# Fitting a nanobody to an ArsR-family regulator

How can one binder satisfy a surface that mixes exposed hydrophobic side chains with polar groups and charges of both signs? That is the problem posed by this largely helical site on an ArsR-family transcriptional regulator from Methylobacteriaceae.

Target: MNDDAALSMLVALAQETRLAVLLTLLRHLPDGVSAGRLAEAVGCAPSTLSFHVQHLAGAGLVRSHRQAQSVVYFAVPDTVGGLTTFLTRECCQGRPESCGLPPVGRMTQGQGCS

Starting nanobody: QVQLQESGGGLVQAGGSLRLSCAASGRTSSLKIMGWFRQAPGKEREFVATVDWISGATVYADFVKGRFTLSRDNAKNMVYLQMNSLKPEDTAVYYCGAEVAPSGSGGLRSDVYWGQGTQVTVSS

A model of the two together, with the target as the first chain:
């Protein structure tokens, strides 16, 4: 992940609704959340949700899938893992575990939760 | 509260060009993102292009493929969308959208505002 990609993701996440959207979608993985349920979960109008979700998608944090007449959104876990690694790879002189962070590599595999 | 006014839509033949304008007025002291979305009848509103108001960085939808150019005038709180090589599938209502942080906000709060839309029709 390069600096421009990481910066784009951080800018996209620097808004309360967009942060809530991403966290909601992460909790539902591997399933997605319909646009209607997502708008209700974060408490915003559908057009406002569309504004926010498109910014997250432009940053690579979210993807969509059309199911019949509705859109279903998914978090992209590899992108989130990549951002986490980006933020921590310089930590503790390249040894994140020496300061209580997970080892490098495990954070980039996208499978760390049970 | 912020008000957005689009202009520049109209009827144009395929291969033609249009320039859309959007002016933000009202409490615009903390514009964060401004840009364009579009909506064809029976379809969902889709992203076209936005600019980050602080950095000037622009993001375009893939379908743009270099045909549209977003520019801005910070002093006038305006964005422009130059649309070249127009195709019939570009026919839609084009909406200006803006994200504005409230004055005195130190956190992650922002509001999203929409314009009324301007019709763009591209005939074959």
């Amino acid at each position: 992940m390069n600096d421009d990609a990481a910066l784009s993701m951080l800018v996209a996440l620097a808004q309360e609704t967009r942060l809530a959207v991403l966290l909601t979608l992460l909790r539902h993985l591997p399933d997605g959340v319909s646009a209607g349920r997502l708008a209700e979960a974060v408490g915003c109008a559908p057009s406002t949700l569309s504004f926010h979700v498109q910014h997250l998608a432009g940053a690579g944090l979210v993807r969509s899938h059309r199911q019949a007449q509705s859109v279903v959104y998914f978090a992209v876990p590899d992108t989130v893992g990549g951002l986490t690694t980006f933020l921590t790879r310089e930590c503790c002189q390249g040894r994140p575990e020496s300061c209580g962070l997970p080892p490098v590599g495990r954070m980039t595999q996208g499978q760390g939760c049970s | 509260q912020v008000q957005l006014q689009e202009s520049g839509g109209g009827l144009v033949q395929a291969g033609g060009s249009l320039r859309l304008s959007c002016a933000a007025s009202g409490r615009t002291s903390s514009l964060k993102i401004m840009g364009w979305f579009r909506q064809a009848p029976g379809k969902e509103r889709e992203f076209v292009a936005t600019v980050d108001w602080i950095s000037g960085a622009t993001v375009y939808a893939d379908f743009v493929k270099g045909r549209f150019t977003l520019s801005r005038d910070n002093a006038k709180n305006m964005v422009y969308l130059q649309m070249n090589s127009l195709k019939p599938e570009d026919t839609a209502v084009y909406y200006c959208g803006a994200e504005v942080a409230p004055s005195g906000s130190g956190g992650l709060r922002s509001d999203v505002y929409w314009g009324q839309g301007t019709q763009v029709t591209v005939s074959s």

All structures and binding effects here come from computation rather than experiment. Each mutant is compared with the template, the best design so far. Numbering is sequential along each chain, and residues are the nanobody's unless marked as the target's.

## 1. E99I/L108R/V112T

What do these three CDR3 edits do together?

Result: Computed binding goes down. The mutant cannot be placed reliably, and the edits cannot be judged separately. In the template, E99 forms a salt bridge with target R18, which isoleucine cannot do. L108 lies against target A14, Q15 and E16, and V112 against target T48 and F51; both replacements are more polar.

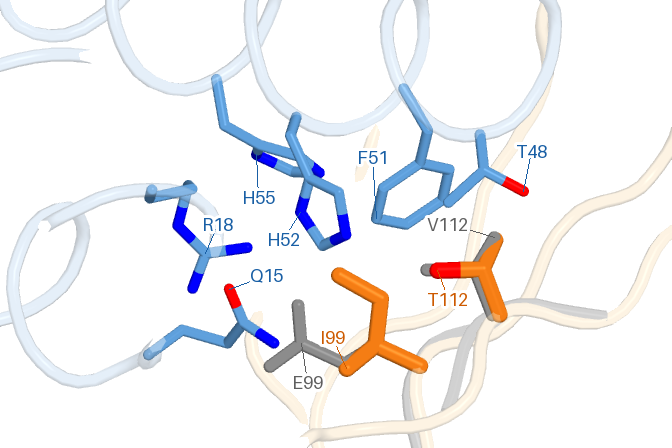
E99I and V112T are overlaid on the template's pose near target R18, T48 and F51, with old side chains gray, new ones orange and target residues blue. In every panel, a dashed line is a polar contact in that particular model; the text counts only contacts that most of the models share.

## 2. D52T/E99Y

How does threonine in CDR2 fare with tyrosine in CDR3?

Result: The predicted effect is strongly negative. D52 only grazes target V11, while E99 gives up the charge that pairs with target R18. No dependable pose shows which matters more.

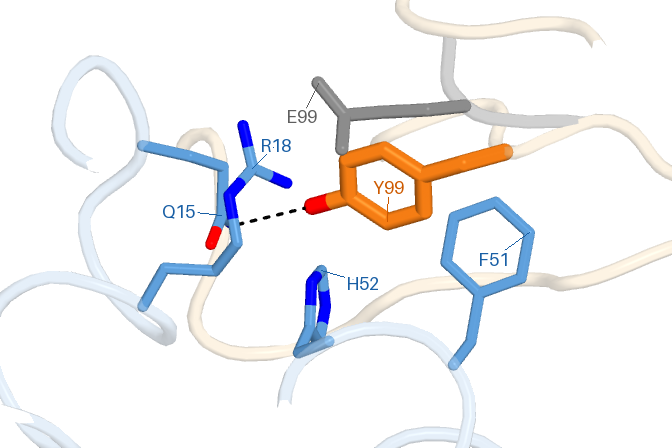
E99Y is shown with target Q15, R18, F51 and H52.

## 3. K32F/G97A

What follows from an aromatic ring in CDR1 and a methyl group in CDR3?

Result: The mutant scores below the template. Its placement is uncertain. Phenylalanine cannot reproduce K32's hydrogen bond to the backbone of target A14, though G97A, at the edge of target F51, may also contribute.

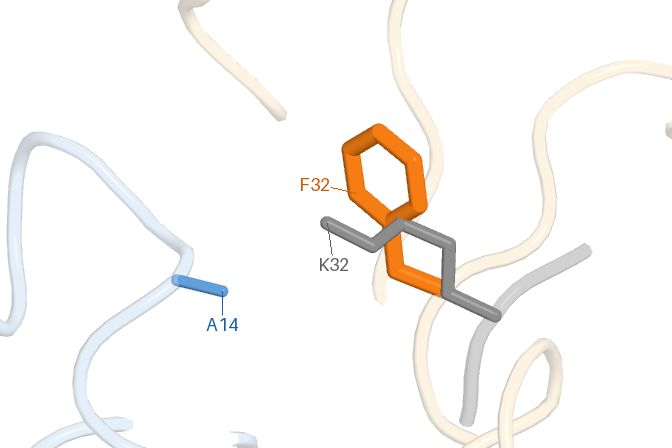
K32F is shown beside target A14.

## 4. E99K

What does reversing one CDR3 charge do?

Result: It is predicted to impair binding severely. E99 pairs with target R18 and rests on target F51. The new pose is unresolved, but lysine probably turns that attraction to arginine into repulsion.

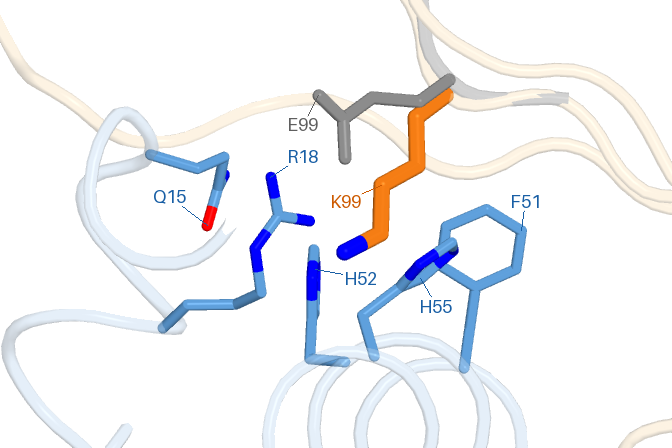
E99K is overlaid on the template's pose near target R18 and F51.

## 5. E99L/L108Y

How do leucine and tyrosine fare in CDR3?

Result: The pair is expected to hurt. Leucine could cover target F51 but cannot neutralize target R18, and tyrosine adds bulk beside target A14 to E16. Without a trustworthy pose, either may be responsible.

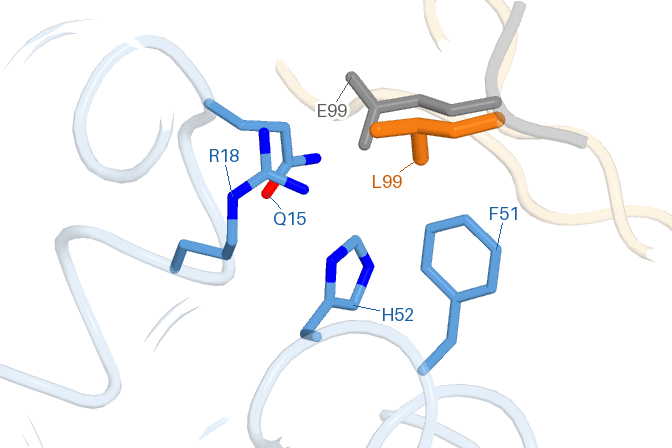
E99L is overlaid on the template's pose near target R18 and F51.

## 6. I33Y/A98E/S110H

What happens with larger side chains across CDR1 and CDR3?

Result: Computed binding goes down. In the template, I33 meets target F51 and H55, A98 skims target F51, and S110 hydrogen-bonds to target Q15. The mutant's pose is too uncertain to single out a cause.

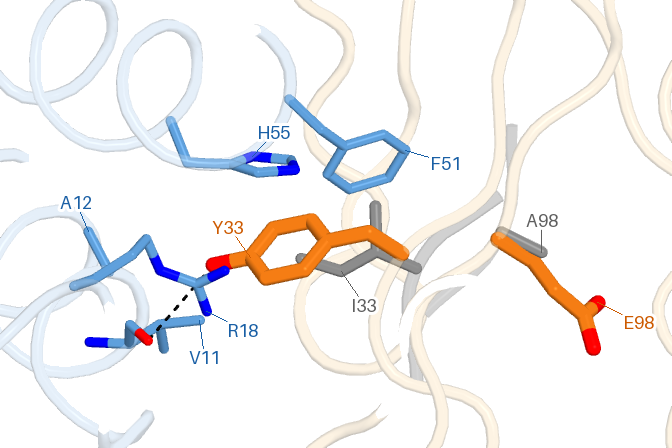
I33Y and A98E are shown with target R18, F51 and H55.

## 7. G97N/E99L/R109K

How does this CDR3 combination compare?

Result: It scores far below the template. No clear binding geometry emerges. The salt bridge to target R18 is again impossible, asparagine adds bulk near target F51, and lysine replaces an arginine resting on target E16.

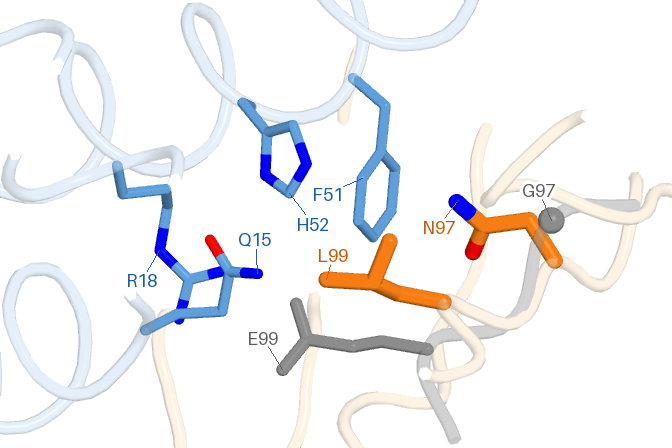
E99L and G97N are shown with target R18 and F51.

## 8. G97K/V112I

What comes of enlarging both ends of CDR3?

Result: The predicted effect is sharply negative. Both positions border target F51 in the template, so crowding or a buried lysine charge is plausible, but the mutant's placement is unreliable.

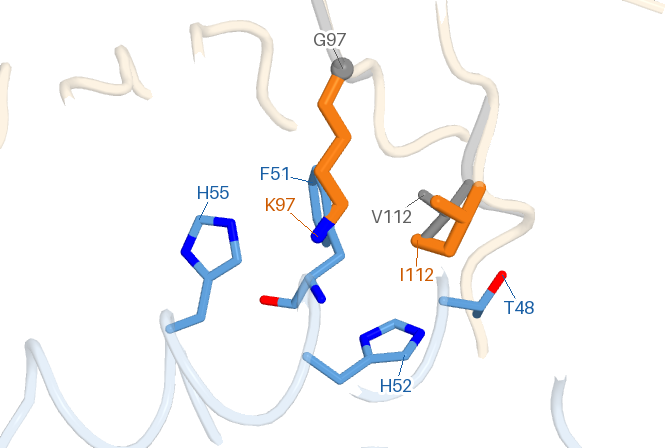
V112I and G97K are overlaid on the template's pose near target T48 and F51.

## 9. S110L

Does serine or leucine suit this CDR3 position better?

Result: Leucine is predicted to impair binding. The pose is unsettled, but losing the hydroxyl that hydrogen-bonds to target Q15 is a likely cause.

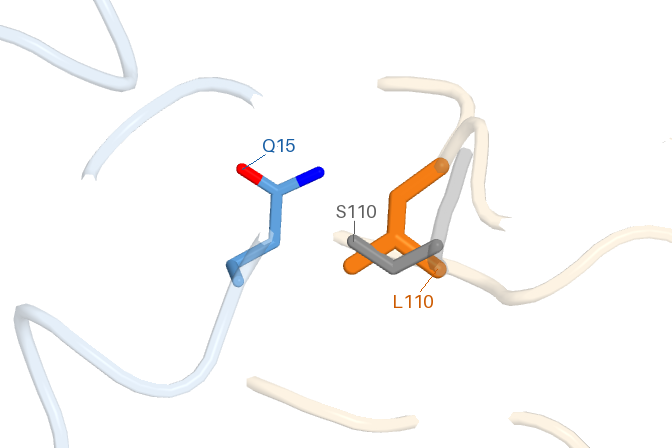
S110L is shown beside target Q15.

## 10. G97N/E99V/S110T

What do an amide and two branched side chains do in CDR3?

Result: Computed binding goes down steeply. Threonine retains a hydroxyl that might reach target Q15, but valine offers target R18 no charge. With three edits and an ambiguous pose, the cause stays open. The starting design remains the template.

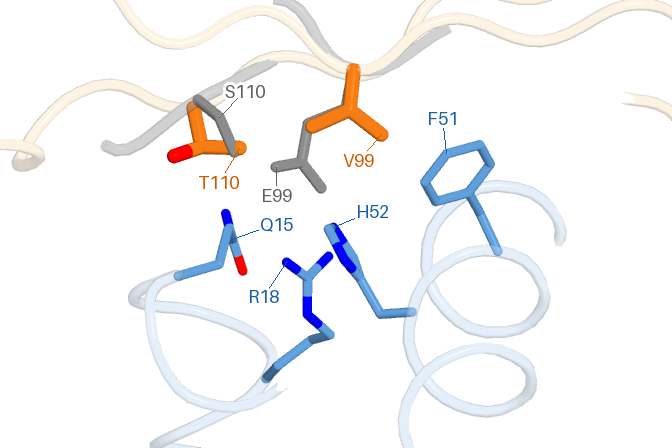
E99V and S110T are overlaid on the template's pose near target Q15, R18 and F51.

## 11. I33Y

What does this CDR1 edit do alone?

Result: It is expected to help, and it enters the template. Tyrosine covers target F51 and H55 as isoleucine did, perhaps with a broader face. Framework residues F37, R45 and W114 gain contacts at target S47 and S50, while L108 loses packing on target Q15 and E16. Mutant 6's decline therefore probably involves its other edits.

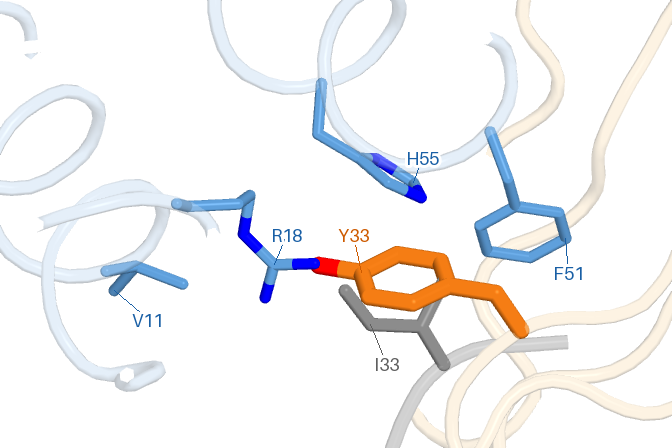
I33Y is shown with target V11, R18, F51 and H55.

## 12. T50S/L108F

How does a smaller CDR2 residue combine with a larger CDR3 one?

Result: The predicted effect is positive, and both edits carry forward. T50 only brushes target Q54, whereas S50 rests against target H55 and hydrogen-bonds to it. F108 extends leucine's packing from target A14 to Q15, E16 and L19, keeping the backbone hydrogen bond with target E16. Either edit could supply the gain.

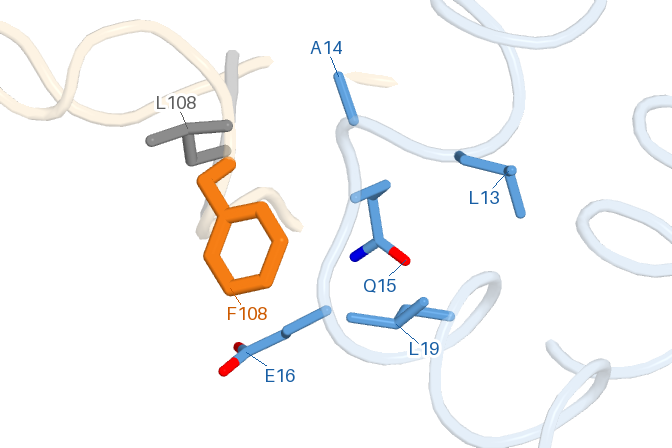
L108F is shown with target A14, Q15, E16 and L19.

## 13. K32R/Y33I/F108L

What if two positions revert while a CDR1 lysine becomes arginine?

Result: The mutant scores below the template. R32 loses the hydrogen bond to target A14's backbone. I33 keeps target H55 but not V11, R18 or F51, and L108 falls short of target L19. Thinner contact overall may explain the decline.

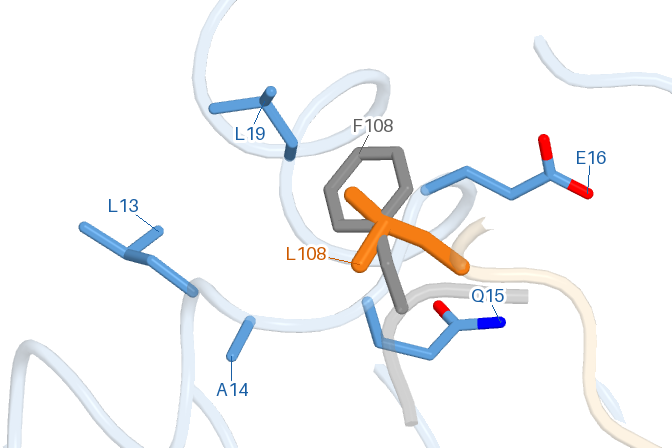
F108L is shown with target A14, Q15, E16 and L19.

## 14. D52W

What does tryptophan do in place of a CDR2 aspartate?

Result: Computed binding goes up, and W52 joins the template. The indole lies against target V11, which aspartate scarcely reaches; a nonpolar ring is plausibly the better partner for valine. F37 and F47 also meet target H55, although F108 leaves target L19.

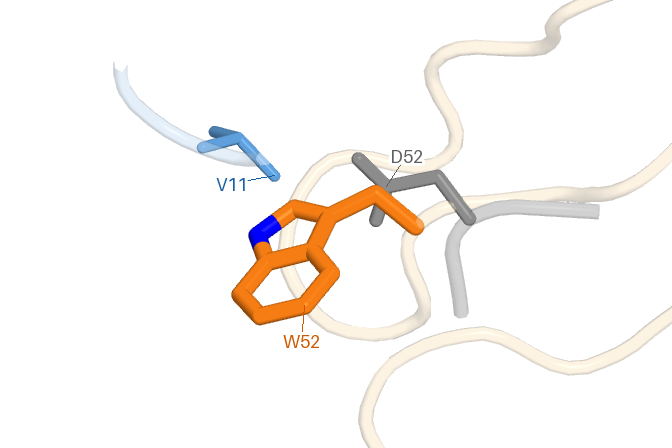
D52W is shown beside target V11.

## 15. V59Q

How does a longer, polar side chain fare in CDR2?

Result: It is expected to hurt badly. Glutamine sits against target G58 like valine but gains no hydrogen bond. W52 picks up target H55 as F37 loses it, and Y33 loses target V11 and R18. These shifts do not clearly explain so large a drop.

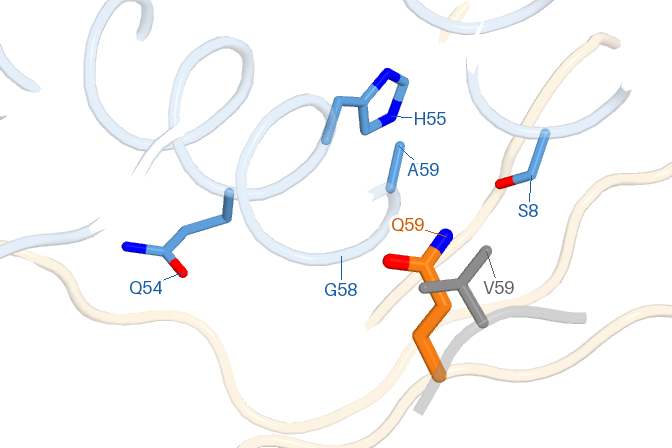
V59Q is shown with target Q54, H55 and G58.

## 16. Y33I/V59Q/G104S

What happens when that glutamine comes with CDR1 and CDR3 edits?

Result: The combination is predicted to improve binding and becomes the template. Q59 now hydrogen-bonds to target Q54's backbone. I33 keeps target F51 and H55 but gives up tyrosine's contacts with target V11, A12 and R18, while W52 gains target A12 and H55. S104 makes no lasting contact. The smaller residue at 33 may let CDR2 settle differently, though no edit earns the credit alone.

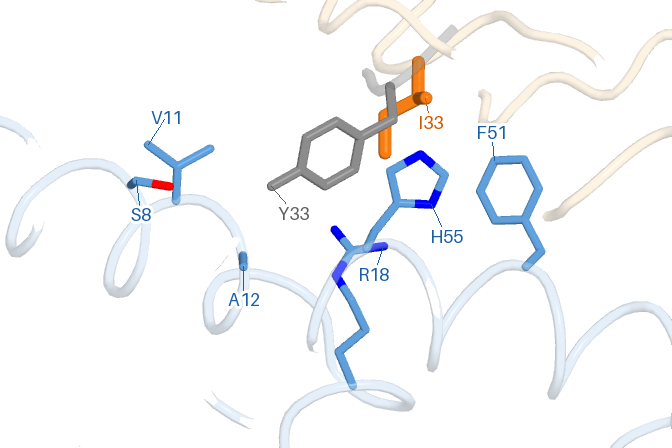
Y33I is shown with target V11, A12, R18, F51 and H55.

## 17. K32L/A98I/F108Y

What do two aliphatic edits and an added hydroxyl do in CDR1 and CDR3?

Result: This mutant scores far below the template. L32 removes a like charge near target R18 but finds no partner, and I98, like alanine, only skims target F51. Y108 loses the packing on target A14 and Q15 and the backbone hydrogen bond to target E16, the most visible candidate for the decline.

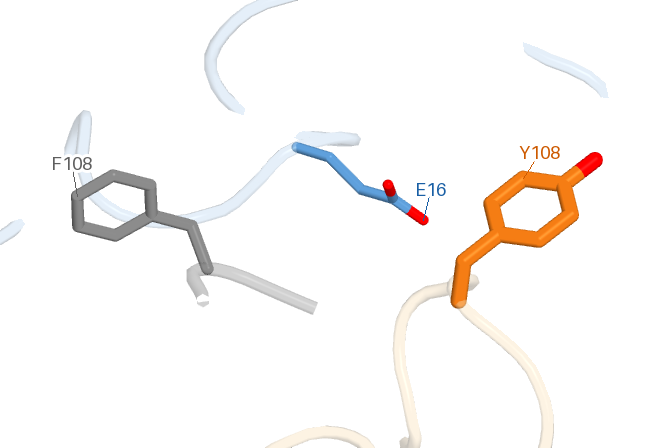
F108Y is shown beside target E16, with the template overlaid on the new pose.

## 18. S110L

How does this CDR3 edit behave in the current template?

Result: The predicted effect is strongly negative. The pose is again indeterminate. Two declines in different backgrounds suggest that serine's hydrogen bond to target Q15 matters.

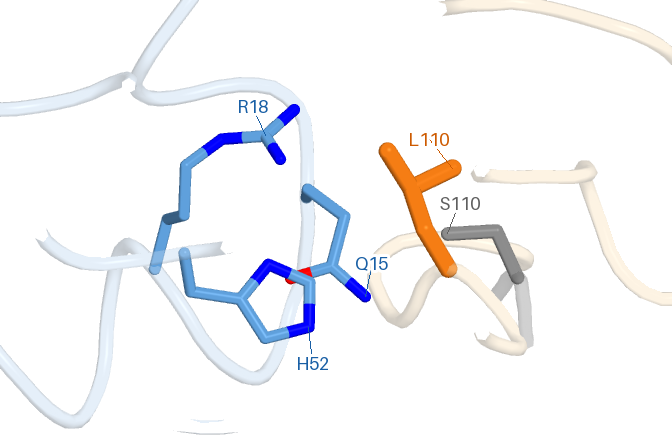
S110L is overlaid on the template's pose near target Q15, R18 and H52.

## 19. I33F

What does phenylalanine do at this CDR1 position?

Result: Computed binding goes down sharply. F33 keeps target F51 and H55 and adds V11, but W52 loses target A12 and H55, and Q59 loses its hydrogen bond. Since tyrosine helps in an earlier template, the ring probably conflicts with this particular CDR2 arrangement.

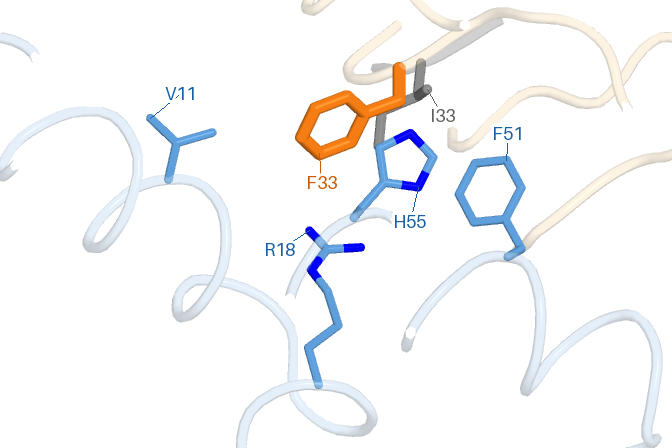
I33F is shown with target V11, R18, F51 and H55.

## What this target wants

Mutant 16 is the best design overall and scores far above the start in predicted binding. Its net edits are T50S/D52W/V59Q/G104S/L108F.

Final nanobody: QVQLQESGGGLVQAGGSLRLSCAASGRTSSLKIMGWFRQAPGKEREFVASVWWISGATQYADFVKGRFTLSRDNAKNMVYLQMNSLKPEDTAVYYCGAEVAPSSSGGFRSDVYWGQGTQVTVSS

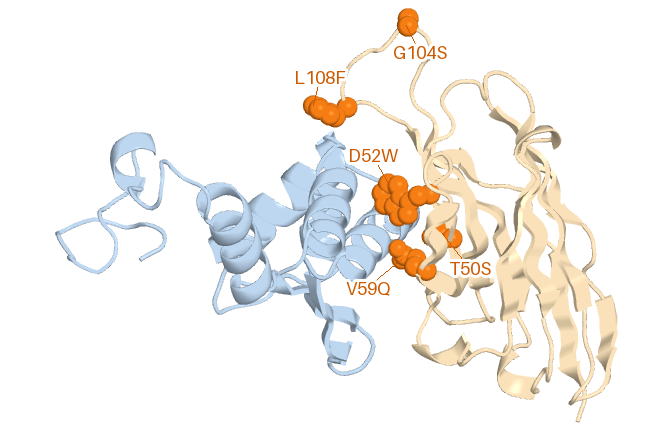
The final complex shows the target in pale blue, the nanobody in pale orange and side chains that differ from the start as orange spheres.

The predictions favor nonpolar cover for target F51, supplied by I33, F37, V112 and W114. They also favor a large aromatic at 52 over target V11 and A12, and phenylalanine at 108 along target A14 and Q15, with its backbone bonded to target E16.

The favored polar anchors are E99 for target R18 and S110 for target Q15. S50 adds a hydrogen bond to target H55, though it is never tested alone. Positions 33 and 59 depend on context: Q59 is favored only in combination with I33 and S104.

The predictions argue against removing or reversing the charge at 99, placing leucine at 110, or putting phenylalanine at 33 beside the final CDR2. Larger residues at 97 or 98 and tyrosine at 108 also appear only in lower-scoring mutants, although always alongside other edits.